Student: The target is a polymerase beta nucleotidyltransferase domain-containing protein from Hyphomicrobiales: MASRVHSPALRGGLHIDPAVEMAAVRLAEATDAEAIVLFGSRARGDNDGASDWDLCVILPDNVEWGRFTPVTLWPLVSDLGIPIQVVPIRRSVFEEKKTGINNLSHDIARDGVVIHGRPDRTASP

The starting binder is a nanobody: QLQLVESGGGLVQAGGSMRLSCAASRNIAMYLMGWHRQAPGKQRELVAKILRKYIYYADSVKGRFTISRDNTKNTVYLQMNSLKVEDTAVYYCAAGYGIDEVDYWGQGTQVTVSS

Structure prediction before any mutation:
């Protein structure tokens, strides 16, 4: 067994249910997602026990329009025993909308916890 | 194609209430549904968005506006209470597959709040 860090799913001490990590793996495999980001109250740490786990799936721009929707993604996570909600967005739309303070993408960029991949394209050279 | 038709707009006094409806031509259960508004000379802005249990409100309307949906009627509602003159705008129903994505717009309904 490699001792390599597989994914530091959380910085700052937030507890992430292992089922959420499984959801991220399934979503990434099914969609070829560029990133999967936990957002909402679970990412901020201001949730209660009944709060949903909100996952944003950042898709490649070349994904056919309508192929991945909340309804088509739901079956991938519905049997994991915890309340998970999944919303997709294409990478170019996320990058455009994350700069506007009234967009949900802005809140995701600010408060989100990356479970898989890279949350944006602004990485340094 | 999904068609969205807003209704319920009109003239209302400040402090009053109004309910907007958005009738969809097809099943809306798969969409992130929302309301946006555009005041004269301003950019169109998100007001509220709903998918299942996920609900978002712009700060300017929290506590005054309520979004809801009735999937059996393929209809989304915006209940607007404690209306202010600055709520005057054309209100648009919106639907999309992704968060912050709008794939379909309605034609809009005018809401005018007079002092």
């Amino acid at each position: 067994m490699a001792s390599r860090v597989h994914s530091p799913a959380l910085r700052g001490g937030l507890h992430i249910d292992p089922a959420v990590e499984m959801a991220a793996v399934r979503l990434a495999e099914a969609t070829d997602a560029e990133a999967i980001v936990l957002f909402g109250s679970r990412a901020r740490g201001d949730n209660d026990g009944a709060s949903d786990w909100d996952l944003c799936v950042i898709l490649p721009d070349n994904v056919e329009w309508g192929r991945f929707t909340p309804v088509t993604l739901w079956p991938l996570v519905s049997d994991l025993g915890i309340p998970i909600q999944v919303v997709p967005i294409r990478r170019s739309v996320f990058e455009e909308k994350k700069t506007g303070i009234n967009n949900l993408s802005h809140d995701i960029a600010r408060d989100g916890v990356v479970i898989h991949g890279r949350p944006d394209r602004t990485a340094s050279p | 194609q999904l068609q969205l038709v807003e209704s319920g707009g009109g003239l209302v006094q400040a402090g009053g209430s109004m309910r907007l409806s958005c009738a969809a031509s097809r099943n809306i259960a798969m969409y992130l549904m929302g309301w946006h508004r555009q005041a004269p000379g301003k950019q169109r802005e998100l007001v509220a968005k709903i998918l299942r249990k996920y609900i978002y409100y712009a700060d300017s309307v929290k506590g005054r506006f309520t979004i809801s949906r009735d999937n059996t009627k393929n209809t989304v509602y915006l209940q607007m209470n404690s209306l202010k003159v600055e709520d005057t705008a054309v209100y648009y129903c919106a639907a999309g597959y992704g968060i912050d994505e709008v794939d379909y717009w309605g034609q809009g309904t005018q809401v005018t709040v007079s002092s």

Where do they meet?

Tutor: The target offers a strand carrying Val87, Pro88 and Ile89, flanked by helices and loops bearing Trp65, Pro70 and Leu104. All three nanobody binding loops, CDR1 to CDR3, reach this site. Numbering is sequential along each chain. All structures and effects on binding are computed estimates, untested by experiment.

Student: What does leucine 51 to arginine do in CDR2?

Tutor: Predicted affinity falls relative to the parent, meaning the best design so far. Leu51 rests on the target's Pro70, whereas arginine lies against Val87. CDR1 gains contacts, but binder Lys49 and Arg52 lose theirs. A long, charged side chain may fit this nonpolar patch poorly.

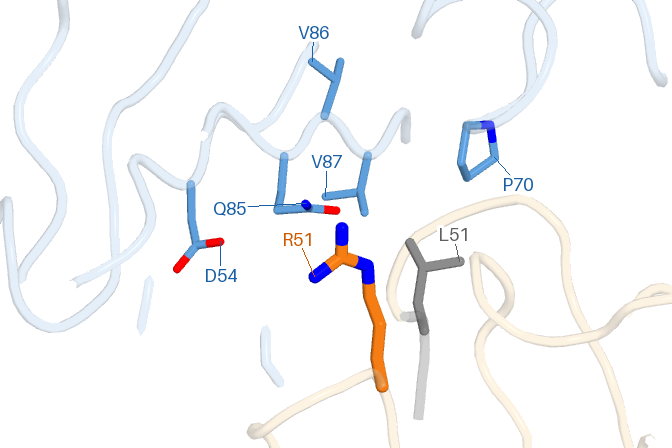
Leucine 51 (gray) to arginine (orange), with target Pro70 and Val87 in blue. Each close-up shows one of several predicted models, with close polar atoms joined by dashes; some don't hold up in repeat predictions, and the text doesn't count them.

Student: And glutamate 101 to serine, in CDR3?

Tutor: Predicted binding is weaker. Glu101 hydrogen-bonds to the backbone of target Arg90 and leans on Val93. Serine is probably too short to do either, though the variant's placement is uncertain.

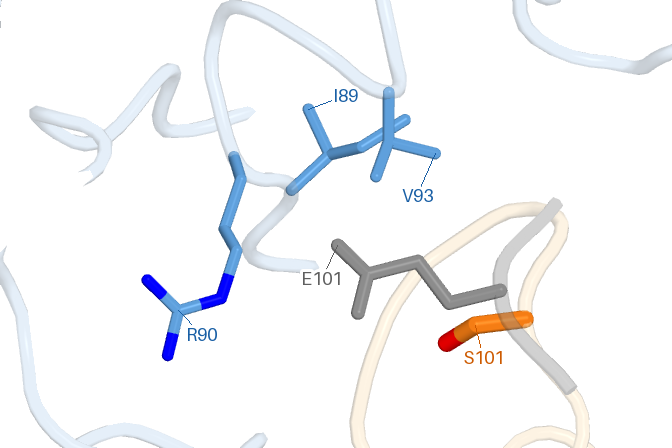
Glutamate 101 to serine, beside target Arg90 and Val93.

Student: What about arginine 52 to methionine, lysine 53 to serine and aspartate 100 to phenylalanine?

Tutor: Predicted affinity falls sharply, and no reliable pose emerges. In CDR3, Asp100 hydrogen-bonds to the backbone of target Leu104 and Ser105 and to the Ser105 side chain, which a phenyl ring cannot do. Arg52's contact with target Trp74 is also at stake, while Lys53 only grazes the target. No single substitution can take the blame.

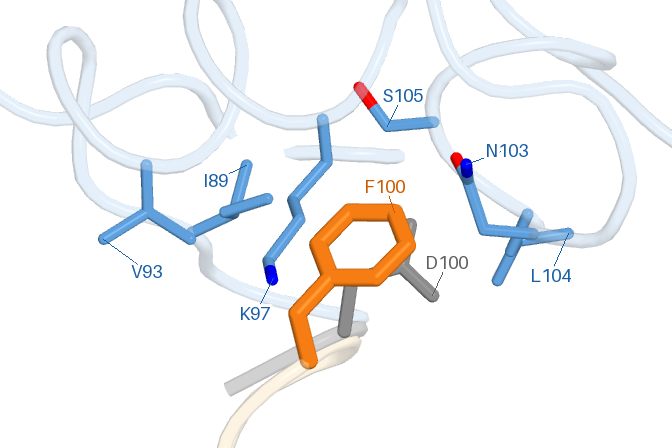
Aspartate 100 to phenylalanine, near target Leu104 and Ser105.

Student: Suppose we combine methionine 30 to glycine, aspartate 100 to asparagine and glutamate 101 to threonine?

Tutor: That variant is predicted to bind much more weakly, and its pose is unresolved. Glycine removes the CDR1 side chain that touches target Val71. The other substitutions remove negative charges near target Lys97 and Arg90, so the losses may add up.

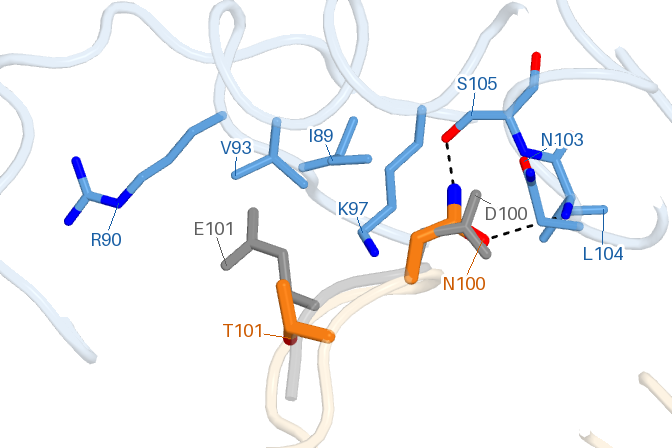
Aspartate 100 to asparagine and glutamate 101 to threonine, with target Arg90, Lys97 and Ser105.

Student: How does glutamate 101 to methionine fare?

Tutor: Predicted affinity falls, with no dependable placement. Methionine has the length serine lacks, but cannot replace the carboxylate's hydrogen bond to target Arg90. Reach alone seems insufficient.

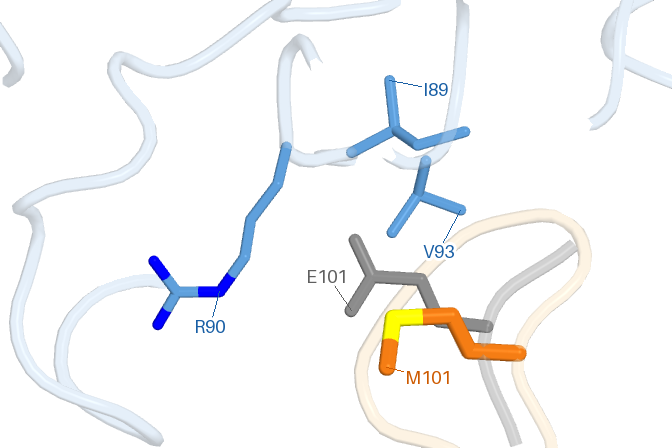
Glutamate 101 to methionine, beside target Arg90 and Val93.

Student: And tyrosine 56 to glutamate, in CDR2?

Tutor: Predicted binding is weaker. The tyrosine ring covers target Leu104, and a carboxylate is presumably a poor partner for that hydrophobic side chain. Where the glutamate would sit is unclear.

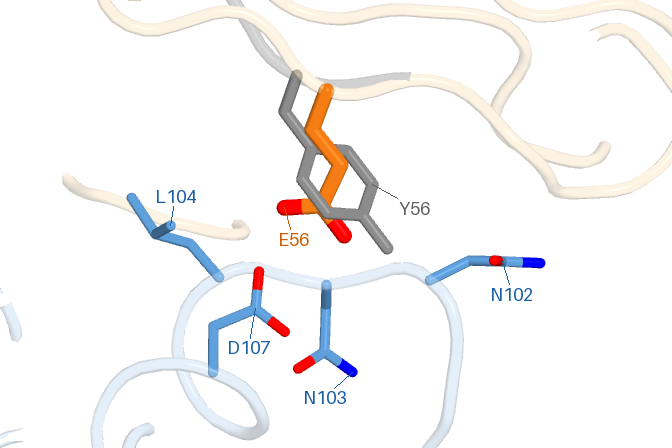
Tyrosine 56 to glutamate, near target Leu104 and Asp107.

Student: What of aspartate 100 to asparagine with tyrosine 104 to tryptophan?

Tutor: Predicted affinity drops steeply, leaving no trustworthy pose. Asparagine keeps aspartate's size but loses the charge that suits the backbone amides of target Leu104 and Ser105. Enlarging binder Tyr104, which lies against target Trp65, could also contribute.

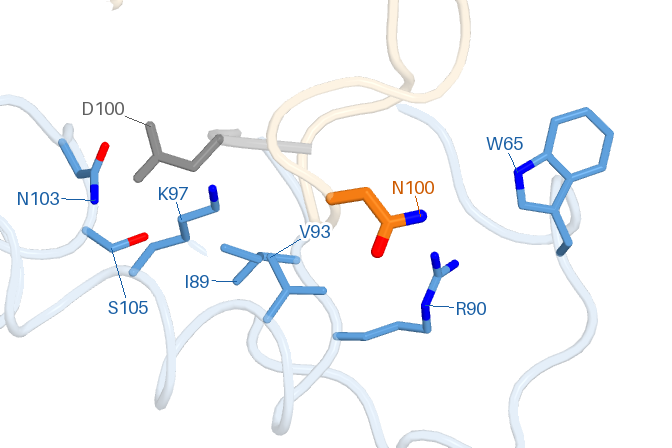
Aspartate 100 to asparagine, overlaid on the parent's pose near target Lys97, Asn103 and Ser105.

Student: And lysine 53 to tyrosine with aspartate 100 to glutamine?

Tutor: Predicted binding is far weaker, and the variant cannot be placed reliably. Lys53 only brushes target Asp52 and Gln85, so I suspect the loss of Asp100's hydrogen bonds, although the new tyrosine could interfere too.

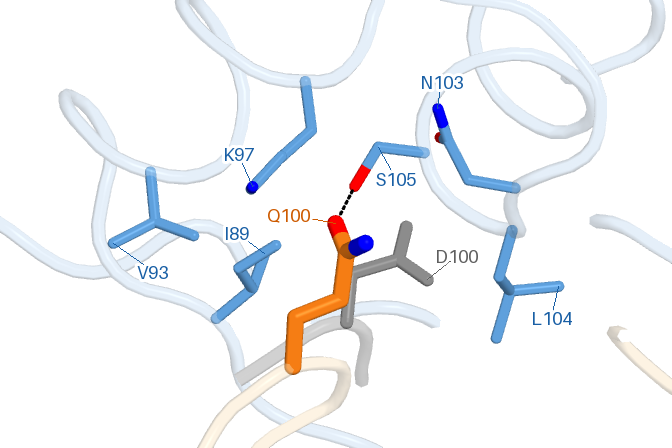
Aspartate 100 to glutamine, near target Leu104 and Ser105.

Student: What happens with lysine 49 to aspartate, leucine 51 to aspartate and glycine 98 to alanine?

Tutor: Predicted affinity falls a long way. Lys49 and Leu51 meet target Leu104 and Pro70, nonpolar surfaces unlikely to welcome carboxylates. Alanine might also crowd CDR3 near target Pro88. Without a settled pose, these remain guesses.

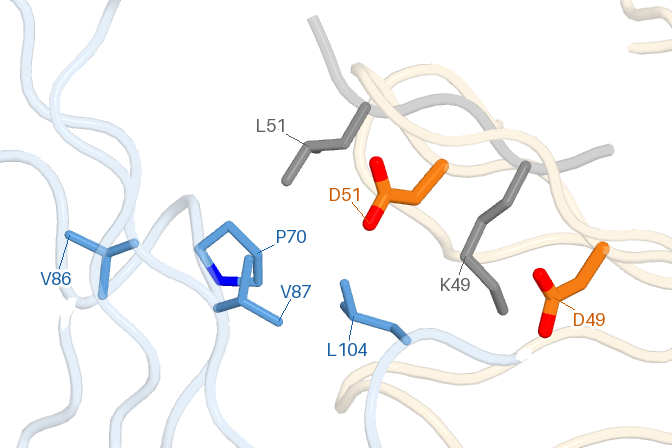
Leucine 51 and lysine 49 to aspartate, with target Pro70 and Leu104.

Student: How about methionine 30 to isoleucine, leucine 51 to valine and tyrosine 54 to leucine?

Tutor: Predicted binding is about the same, so the parent stays. Ile30 and Val51 keep the contacts with target Val71 and Pro70. Leu54 still meets target Phe39 but trades Leu104 for Val87, and binder Asp103 loses its hydrogen bond to target Trp65. This set of hydrophobic replacements seems tolerated.

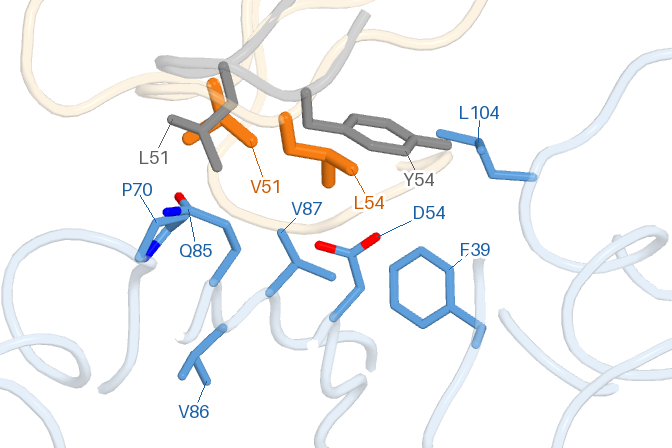
Tyrosine 54 to leucine and leucine 51 to valine, with target Phe39, Pro70 and Val87.

Student: And tyrosine 56 to glutamine?

Tutor: It is predicted to bind more weakly. Glutamine still reaches target Leu104, but binder Lys49 loses that residue and Tyr54 leaves target Phe39. The ring may help position its CDR2 neighbors.

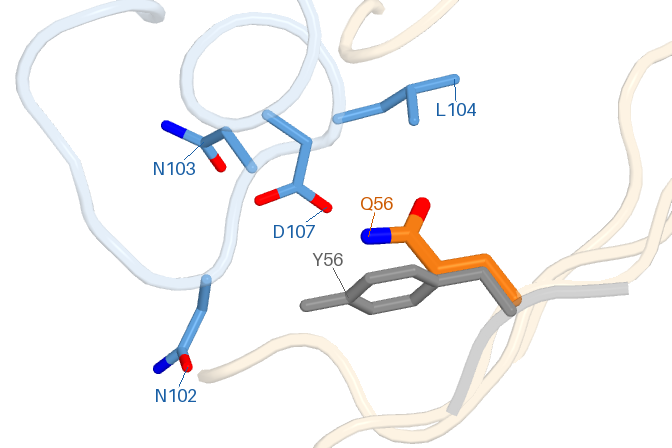
Tyrosine 56 to glutamine, near target Leu104 and Asp107.

Student: What about alanine 29 to glutamate with tyrosine 97 to leucine?

Tutor: Predicted affinity rises, and this variant becomes the parent. In CDR3, Leu97 keeps tyrosine's contacts with target Trp65 and Thr69 but drops Gly66. In CDR1, Ala29 skims target Val71, while Glu29 has no stable partner. These contacts do not explain the gain.

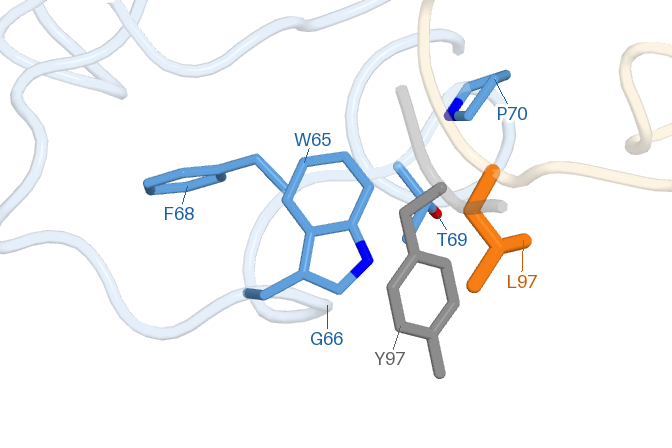
Tyrosine 97 to leucine, beside target Trp65, Gly66 and Thr69.

Student: What does tyrosine 56 to glutamine do in this parent?

Tutor: Predicted binding is much weaker. Glutamine now hardly reaches target Leu104, and a salt bridge this parent makes between Glu101 and target Arg90 disappears. Both backgrounds favor the ring.

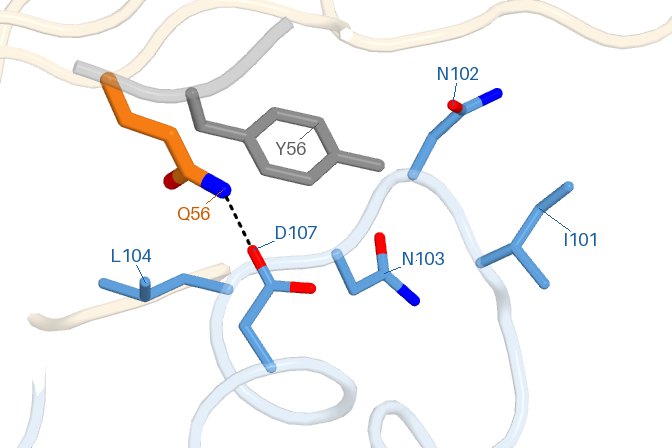
Tyrosine 56 to glutamine, with target Asn102, Leu104 and Asp107.

Student: And arginine 52 to phenylalanine, in CDR2?

Tutor: The variant is predicted to bind more tightly and is carried forward. In the parent, Arg52 lies against target Gln85; phenylalanine covers Val87 as well, plausibly a better match for that nonpolar surface. Binder Met30 gains target Pro70, and Lys49 gains hydrogen bonds to target Asn102 and Asn103, though Lys53 loses touch with target Asp52.

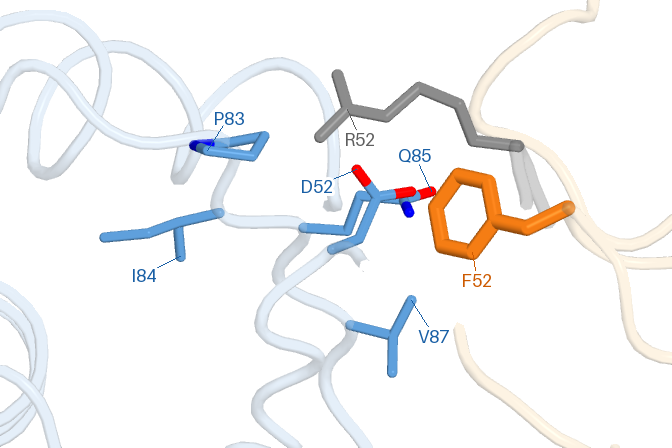
Arginine 52 to phenylalanine, beside target Gln85 and Val87.

Student: What if we then change phenylalanine 52 to histidine?

Tutor: Predicted affinity falls sharply. Histidine loses target Val87 and scarcely meets Gln85, and the new Met30 and Lys49 contacts vanish. A smaller, more polar ring apparently cannot stand in for a hydrophobic one.

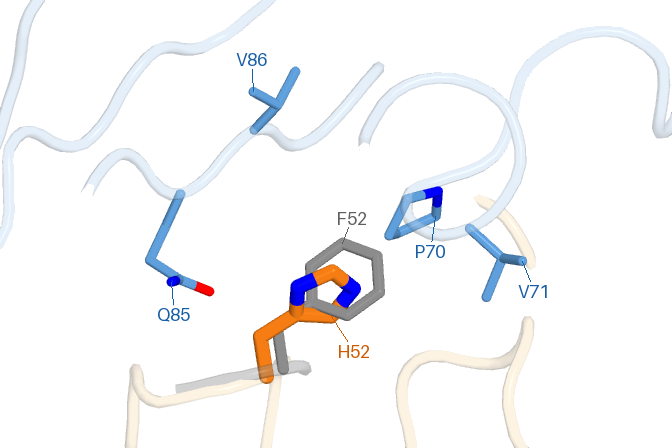
Phenylalanine 52 to histidine near target Gln85, with the parent overlaid on the new pose.

Student: How about tyrosine 56 to serine, leucine 97 to lysine and aspartate 100 to methionine?

Tutor: Predicted binding is far weaker, with no clear pose. In this parent, Tyr56 lies along target Asn102 to Leu104 and hydrogen-bonds to Asp107. The variant gives up that ring and Asp100's carboxylate, and adds a charge where Leu97 meets target Trp65. Any of these could hurt.

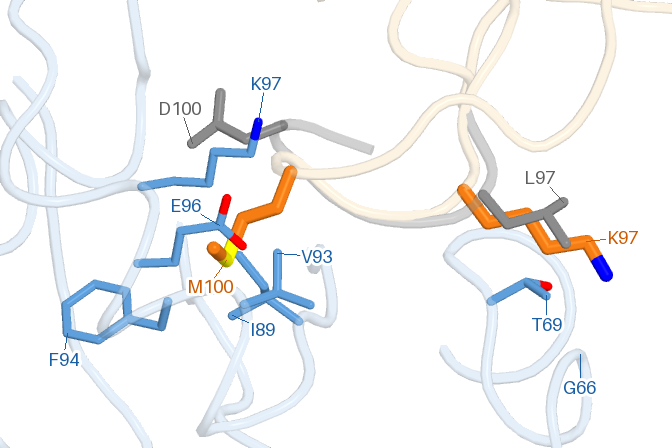
Aspartate 100 to methionine and leucine 97 to lysine, overlaid on the parent's pose near target Thr69, Val93 and Lys97.

Student: And leucine 97 to valine?

Tutor: Predicted affinity is essentially unchanged, so leucine stays. Valine touches the same target residues, Trp65 and Thr69, and binder Glu101 picks up Trp65. Exact size seems to matter little here.

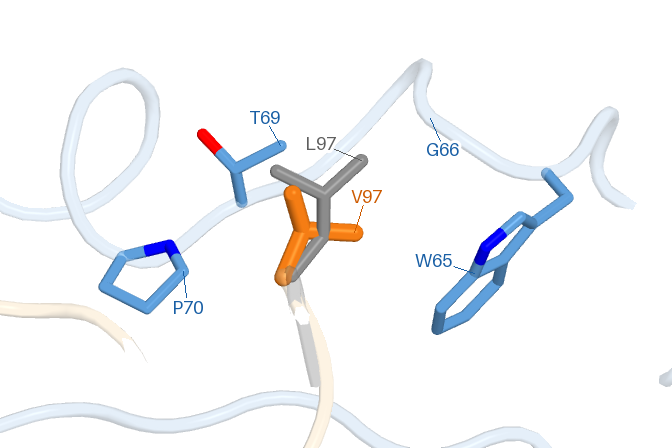
Leucine 97 to valine, beside target Trp65 and Thr69.

Student: What about glutamate 29 to alanine, tyrosine 31 to asparagine and leucine 97 to tyrosine?

Tutor: Predicted binding is stronger, making this the parent. Tyr97 meets target Gly66 and Thr69 where leucine meets Trp65 and Thr69, and binder Ile99 gains target Cys56. In CDR1, Tyr31 grazes target Val71, but neither Asn31 nor Ala29 holds a contact. Two substitutions restore starting residues, which hints at a role for Asn31, but no variant isolates it and the contacts give no clear reason.

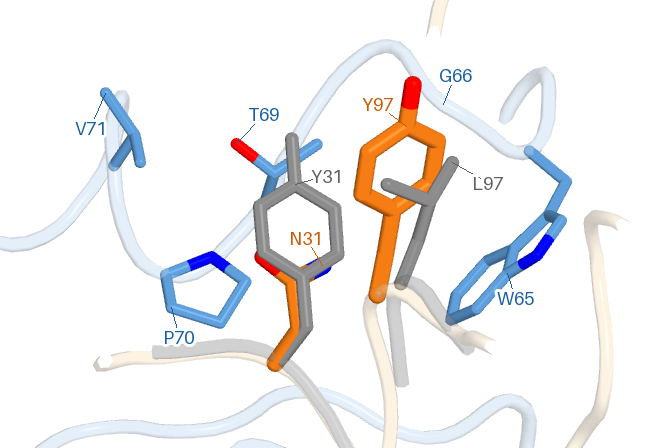
Leucine 97 to tyrosine and tyrosine 31 to asparagine, with target Gly66, Thr69 and Val71.

Student: And tyrosine 54 to phenylalanine, tyrosine 57 to phenylalanine and aspartate 100 to threonine?

Tutor: This variant is predicted to bind far more weakly. Phe54 keeps most of its packing but lacks the hydroxyl that bonds to target Asp54. Thr100 loses the hydrogen bonds to target Leu104 and Ser105, while binder Lys49 and Leu51 also lose contacts. A new backbone hydrogen bond from Phe57 to target Asn102 and a salt bridge from Lys53 to target Asp52 evidently do not compensate.

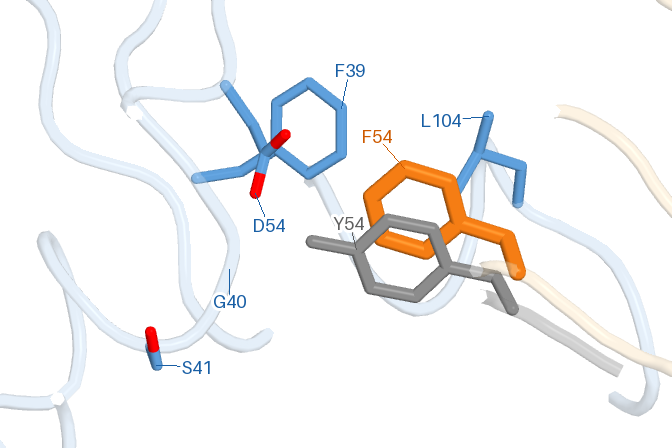
Tyrosine 54 to phenylalanine, beside target Phe39, Asp54 and Leu104.

Student: Which design is best overall?

Tutor: The one that differs from the start by tyrosine 31 to asparagine and arginine 52 to phenylalanine, with much stronger predicted binding: QLQLVESGGGLVQAGGSMRLSCAASRNIAMNLMGWHRQAPGKQRELVAKILFKYIYYADSVKGRFTISRDNTKNTVYLQMNSLKVEDTAVYYCAAGYGIDEVDYWGQGTQVTVSS

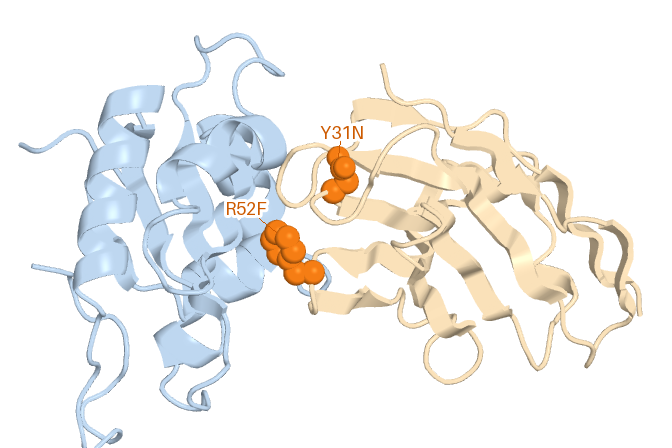
The final complex, with the target pale blue, the binder pale orange and the substituted Asn31 and Phe52 as orange spheres.

Student: So what does this target want from a binder?

Tutor: The predictions favor a CDR3 with a hydrophobic residue followed by two acidic ones. Ile99, never varied, nestles among target Val87, Ile89 and Leu104 and pairs its backbone with Pro88. Asp100 hydrogen-bonds to target Leu104 and Ser105, and Glu101 forms a salt bridge with target Arg90.

In CDR2, they favor a hydrophobic ring at 52 over target Gln85 and Val87, tyrosine at 56 against target Leu104 and Asp107, and a nonpolar residue at 51. Binder positions 30, 54 and 97 appear to accept other hydrophobic side chains.

They argue against charge at 51, histidine at 52, losing the ring at 56 and neutralizing 101. Every variant replacing Asp100 has far weaker predicted binding, so although it never changes alone, the predictions favor keeping it.